The starting design was a 90-residue minibinder that lay with a loop along the edge of a target strand and a helix against a target helix. Its target was a LytR C-terminal domain-containing protein from a Gemmatimonadales bacterium.

Target sequence: MALLARRSPEPPRSATPAIPEPGRRITVEVLNGTPRPGAARAGTRLLRRRGIDVVFYGNADSAVSATEIIVRRGETARGREVRAALGVGRIVLATDTLRRVDVSVVLGPDFTPAGEFYP

Starting binder sequence: EIYERRGFKFKIENDKIYEYDSDKKKFVPVFGKYNKPKGVRQPSLTQVEVLVEIFGKEEIISKIENALKDKSLDPFYKEYLKEIIELLKA

Binder Val40 and Gln42 made backbone hydrogen bonds with target Tyr57 and Val55, and binder Glu49 formed a salt bridge with target Arg25. Binder residues 74 to 80 faced the target's helical Arg41, Arg45 and Arg48. Every structure here, like every gain, loss or tie, was estimated by computation and not measured.

The first design combined p.Gly39Asn and p.Val40Lys. Gly39 had grazed target residues 56 to 58, and Val40 had rested on target Tyr57. With these replacements, binding would probably have been little changed. Lys40 kept both the packing and the backbone bond, which needs no particular side chain.

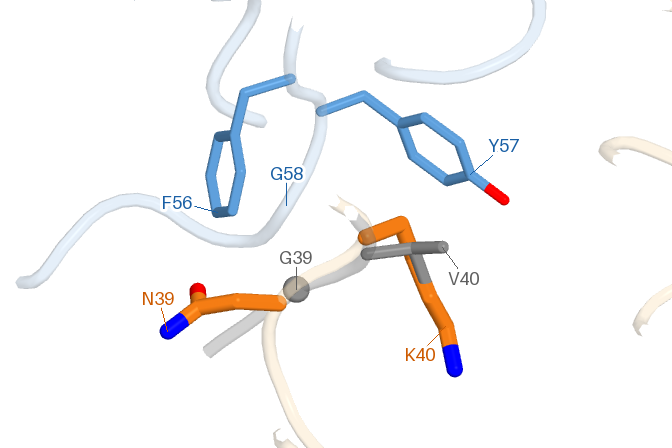
Replacements p.Gly39Asn and p.Val40Lys beside target Phe56, Tyr57 and Gly58, with old side chains gray, new ones orange and target residues blue. In every panel, a dashed line is a polar contact in that particular model; only those that persist from model to model count as bonds in the text.

Next came p.Leu45Asn with p.Phe76Arg. Leu45 had lain against target Arg25 and Asp53, and Phe76 against target Arg41, Thr44, Arg45 and Tyr57. Predicted affinity fell far below that of the working design, still the starting sequence. No reliable pose emerged. A positive charge among arginines was a plausible cause, but so was the loss of leucine.

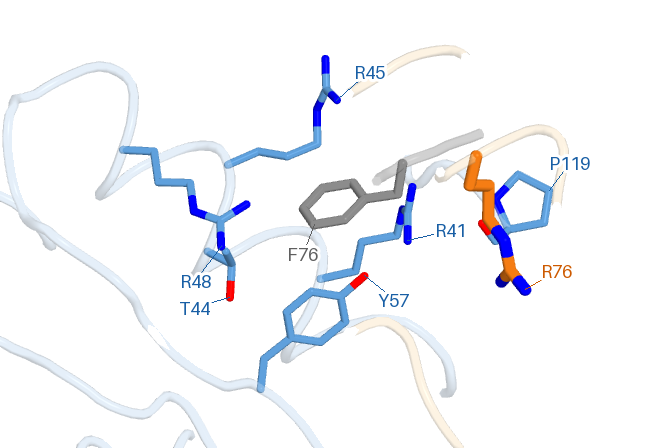
Replacement p.Phe76Arg near target Arg41, Thr44, Arg45, Arg48 and Tyr57.

Replacement p.Phe76Asp put an acid into that same patch. The target was expected to find this design a looser partner. Asp76 formed a salt bridge with target Arg45 but lost the other packing, suggesting that a matching charge could not make up for nonpolar contact.

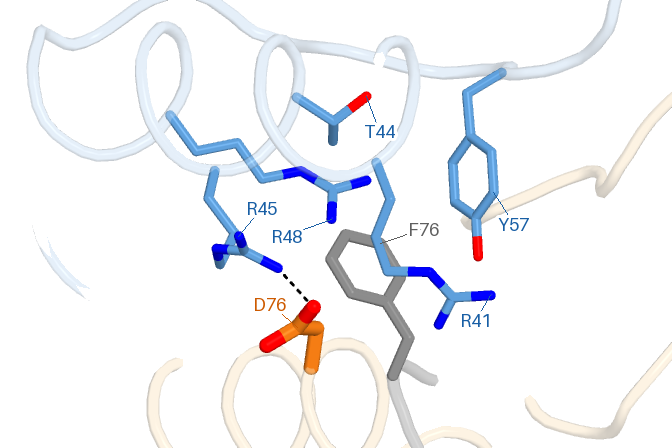
Replacement p.Phe76Asp near target Arg41, Thr44, Arg45 and Tyr57.

Another design paired p.Arg6Lys with p.Tyr80Leu. Arg6 had no lasting target contact, while Tyr80 had leaned on target Arg48. Binding would probably have stayed about the same. Leu80 also leaned on that arginine, so the ring seemed dispensable.

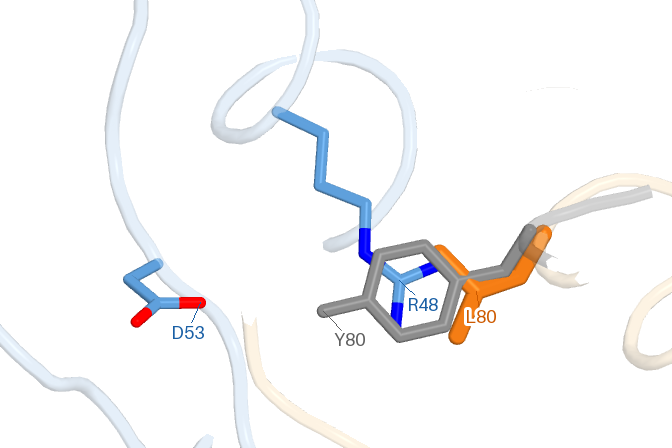
Replacement p.Tyr80Leu beside target Arg48 and Asp53.

Replacement p.Tyr80Arg set a positive side chain where the ring had met target Arg48. Predicted affinity rose far above that of the working design, and Arg80 was carried forward. It packed against target Arg48 despite their like charges, as arginines can by stacking their flat ends. The binder shifted, and its Ser44 and Thr46 gained hydrogen bonds to target Asp53, which may have contributed.

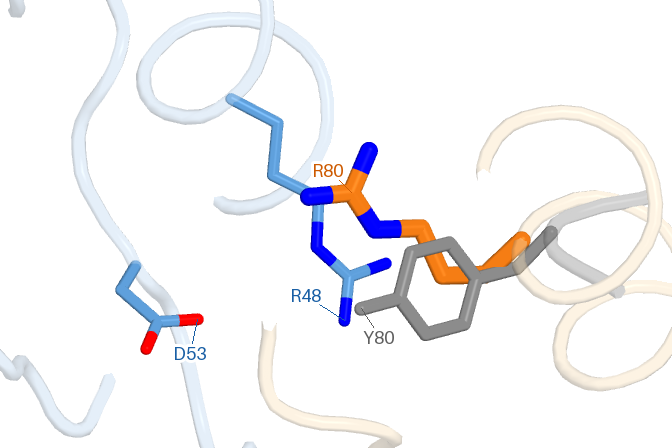
Replacement p.Tyr80Arg beside target Arg48 and Asp53.

Replacements p.Phe76Tyr and p.Arg80Lys then altered the residues lying against target Thr44 and Arg48, respectively. The target was expected to find this a much looser partner. Tyr76 lost contact with target Thr44, while Lys80 made a salt bridge with target Asp53. Either the added hydroxyl or the loss of arginine's flat end could have been responsible.

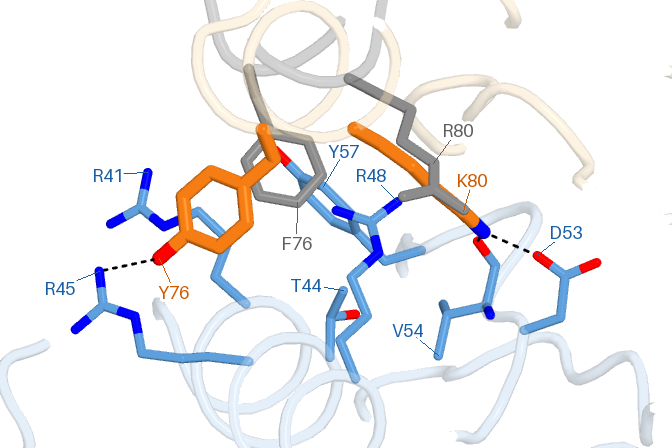
Replacements p.Phe76Tyr and p.Arg80Lys near target Thr44, Arg48, Asp53 and Tyr57.

Replacement p.Asp74Trp removed the acid that had formed a salt bridge with target Arg41. Binding would probably have been badly compromised. Trp74 found no stable contact, so a useful charge pair had apparently been given up for nothing.

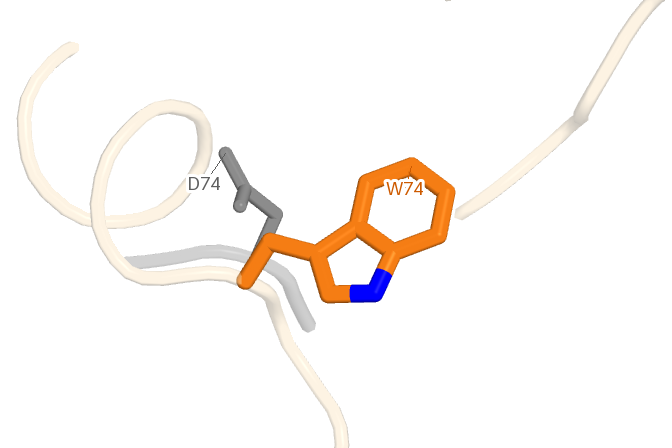
Replacement p.Asp74Trp, with the old binder laid onto the new pose and no target residue close enough to draw.

In p.Gln42Met, the outgoing glutamine had hydrogen-bonded to target Arg48 and paired with the backbone of target Val55. Predicted affinity stood roughly level with that of the working design. Met42 kept the backbone bond and packed along target residues 54 to 57, perhaps offsetting lost hydrogen bonds to target Arg48 and Asp53.

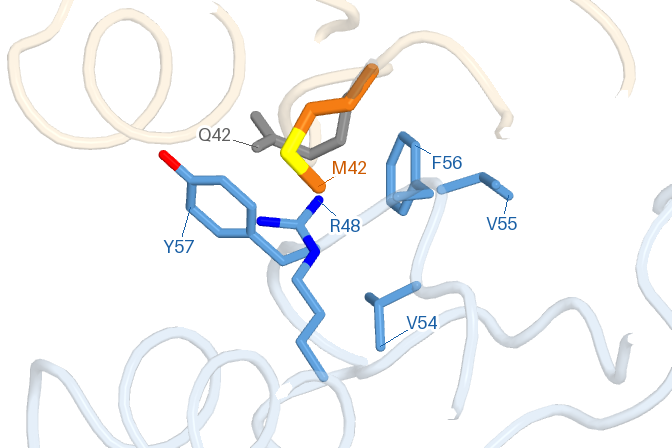
Replacement p.Gln42Met beside target Arg48 and residues 54 to 57.

The next design carried p.Ser22Lys and p.Val40Asn. Ser22 had hydrogen-bonded to target Arg100, and Val40 had paired with target Tyr57. The target was expected to find it a tighter partner, and both replacements were kept. Lys22 made no persistent contact, whereas Asn40 added a hydrogen bond to the backbone of target Tyr57. That bond was a plausible reason, although neither replacement was tested alone.

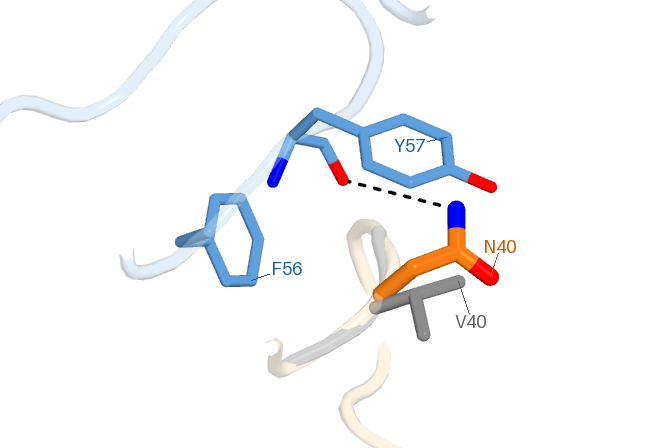
Replacement p.Val40Asn beside target Phe56 and Tyr57.

Replacements p.Glu49Tyr and p.Phe76Trp followed. Glu49 had bridged to target Arg25, and Phe76 still sat between the target helix and target Tyr57. Binding would probably have been severely weakened. The binder could not be placed with confidence, and crowding at position 76 could not be separated from the lost salt bridge.

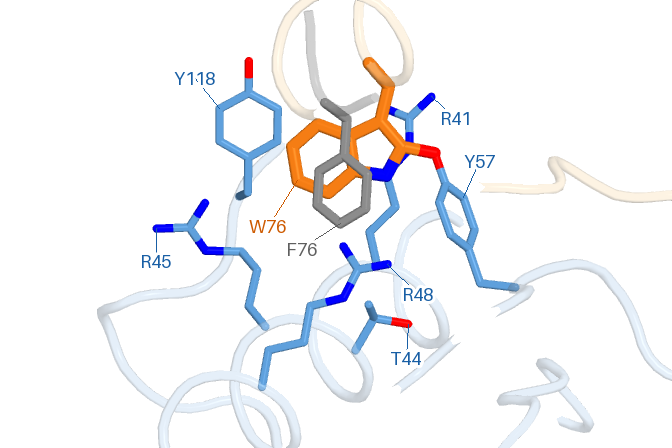
Replacement p.Phe76Trp near target Arg41, Thr44, Arg45 and Tyr57.

Replacements p.Phe76Val and p.Tyr77Ala shrank two neighbours, of which only Phe76 had consistently touched the target. Predicted affinity stood above that of the working design, and both were adopted. Val76 reached the same target residues as phenylalanine, and the backbone of Ala77 hydrogen-bonded to target Tyr57. Binder Arg41 and Gln42 also gained contact with target Arg100. Less bulk may have let the helix settle more snugly.

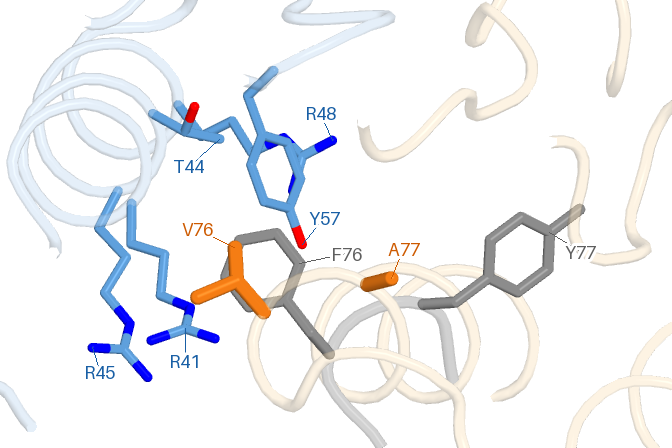
Replacements p.Phe76Val and p.Tyr77Ala near target Arg41, Thr44, Arg45 and Tyr57.

Replacement p.Glu19Lys reversed the charge of a residue that now formed a salt bridge with target Arg100. The target was expected to find this a looser partner. Lys19 faced a like charge, and binder Arg41, Gln42 and Gln47 lost contacts with that arginine, consistent with repulsion unsettling the site.

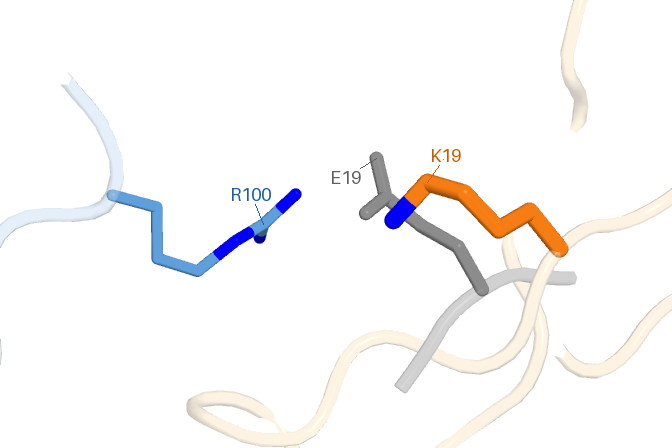
Replacement p.Glu19Lys beside target Arg100.

Then p.Val76Phe was combined with p.Arg80His. Val76 had occupied the patch around target Thr44, and Arg80, besides meeting target Arg48, by now bridged to target Asp53. Binding would probably have been much poorer. Phe76 touched the same residues as valine, while His80 lacked the salt bridge. Either change might have caused the fall.

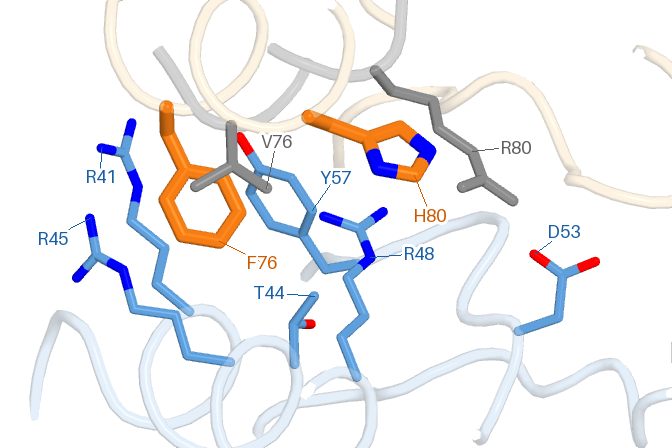
Replacements p.Val76Phe and p.Arg80His near target Thr44, Arg48, Asp53 and Tyr57.

Replacements p.Asn40Val and p.Val76Phe restored the starting residues at two positions that both touched target Tyr57. Predicted affinity stood far below that of the working design. Both kept their partners, but binder Gln42 and Gln47 lost hydrogen bonds to target Arg100. This design shared Phe76 with the previous one, which cast suspicion on the ring.

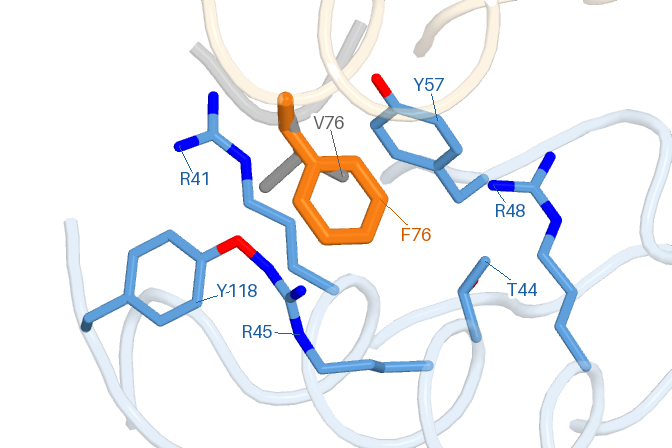
Replacement p.Val76Phe near target Arg41, Thr44, Arg45 and Tyr57.

Replacement p.Arg80Asn shortened and neutralized the side chain that had spanned target Arg48 and Asp53. The target was expected to find this a far looser partner. No trustworthy pose was obtained. Asparagine presumably lacked both the reach to pack well and the charge to pair with the acid.

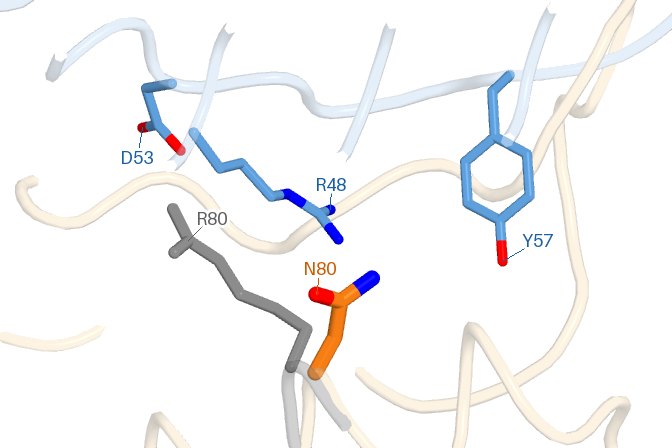
Replacement p.Arg80Asn, laid onto the earlier design's pose, near target Arg48, Asp53 and Tyr57.

Replacement p.Val76Ala trimmed the side chain that had nestled among target Arg41, Thr44, Arg45 and Tyr57. Binding would probably have been greatly impaired. The pose was again uncertain, and a lone methyl group was likely too small to fill the space.

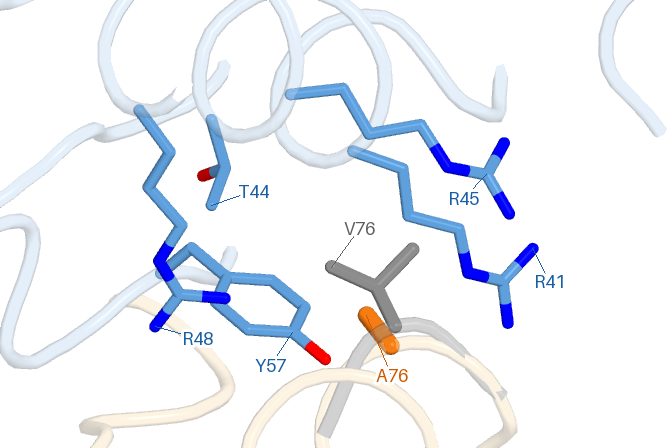
Replacement p.Val76Ala, laid onto the earlier design's pose, near target Arg41, Thr44, Arg45 and Tyr57.

Replacements p.Glu19Gln and p.Arg41Gln neutralized the binder's acid that bridged to target Arg100 and the binder's arginine that lay against it. Predicted affinity dropped far below that of the working design. Gln19 lost contact, and Gln41 turned to target Val55 and Phe56. Binder Asp21 picked up a salt bridge with target Arg100, but that apparently did not compensate.

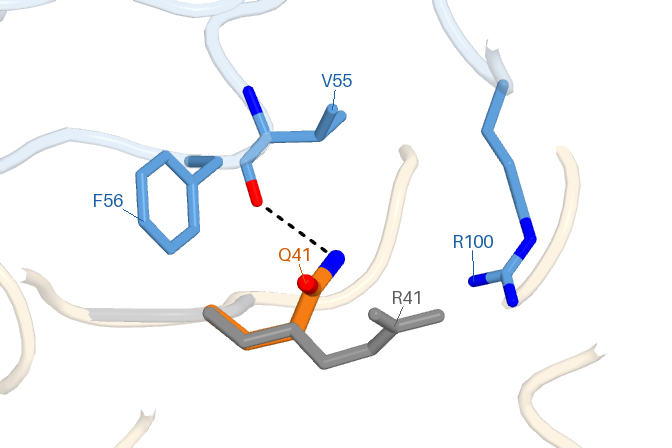
Replacement p.Arg41Gln near target Val55, Phe56 and Arg100.

Another design joined p.Asp21Gln to p.Glu49Thr. Asp21 had only brushed target Arg100, while Glu49 had bridged to target Arg25. The target was expected to find it an essentially unchanged partner. Gln21 packed against target Arg100 and Thr49 against target Pro22, so the salt bridge seemed replaceable, at least in this combination.

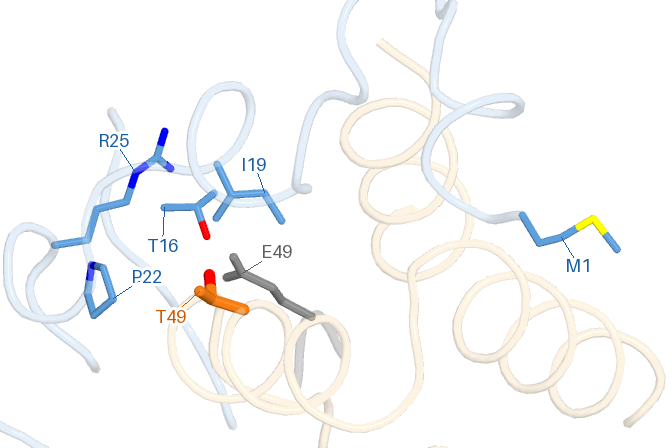
Replacement p.Glu49Thr near target Ile19, Pro22 and Arg25.

Replacement p.Val76Phe was then made alone, where valine had met the target helix and target Tyr57. Binding would probably have been sharply reduced. Phe76 touched the same residues, but the binder shifted and its Arg41, Gln42 and Gln47 lost contacts with target Arg100. This isolated the preference for valine when Ala77 was present, and suggested that the larger ring displaced the binder.

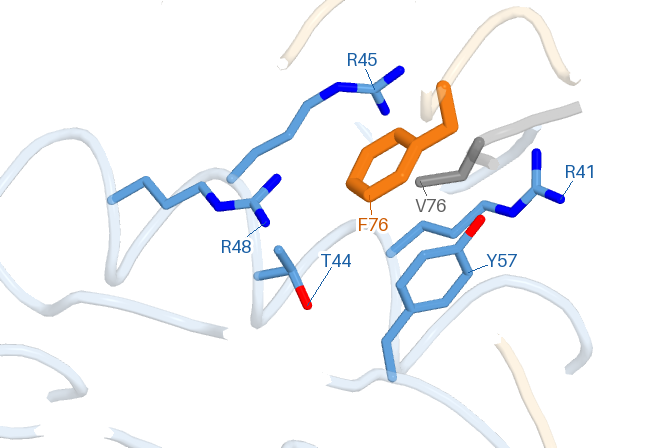
Replacement p.Val76Phe near target Arg41, Thr44, Arg45, Arg48 and Tyr57.

The best design overall carried p.Ser22Lys, p.Val40Asn, p.Phe76Val, p.Tyr77Ala and p.Tyr80Arg. It was predicted to bind far better than the starting design, and its interface was modelled with confidence.

Final binder sequence: EIYERRGFKFKIENDKIYEYDKDKKKFVPVFGKYNKPKGNRQPSLTQVEVLVEIFGKEEIISKIENALKDKSLDPVAKERLKEIIELLKA

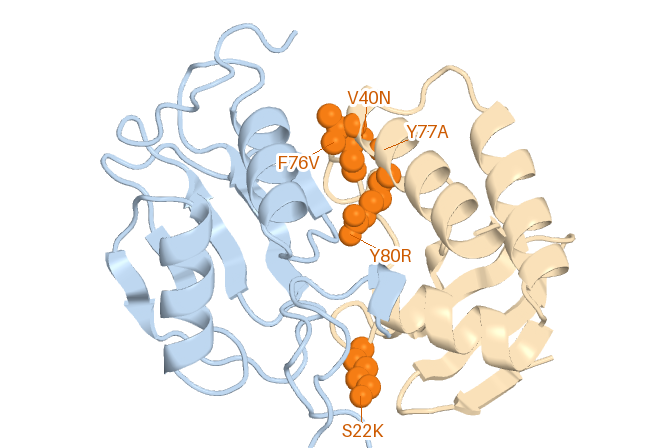
The whole final complex, with the target pale blue, the binder pale orange and side chains that differ from the start as orange spheres.

The predictions favored a binder whose residues 40 and 42 paired through the backbone with target Tyr57 and Val55. The side chains there had some freedom, although Asn40 arrived in one of the gains. Against the target helix, the preferred arrangement was an acid at binder position 74 for target Arg41, a compact nonpolar valine at 76 with alanine beside it, and arginine at 80 to meet target Arg48 and Asp53. An acid at binder position 19 suited target Arg100, whereas the salt bridge from binder Glu49 appeared less important.

The predictions disfavored a side chain at 76 as small as alanine, as charged as aspartate or, beside Ala77, as large as phenylalanine. They also argued against tryptophan at 74, lysine at 19 and asparagine at 80. Although the target surface was rich in arginine, fit seemed to matter as much as opposite charge.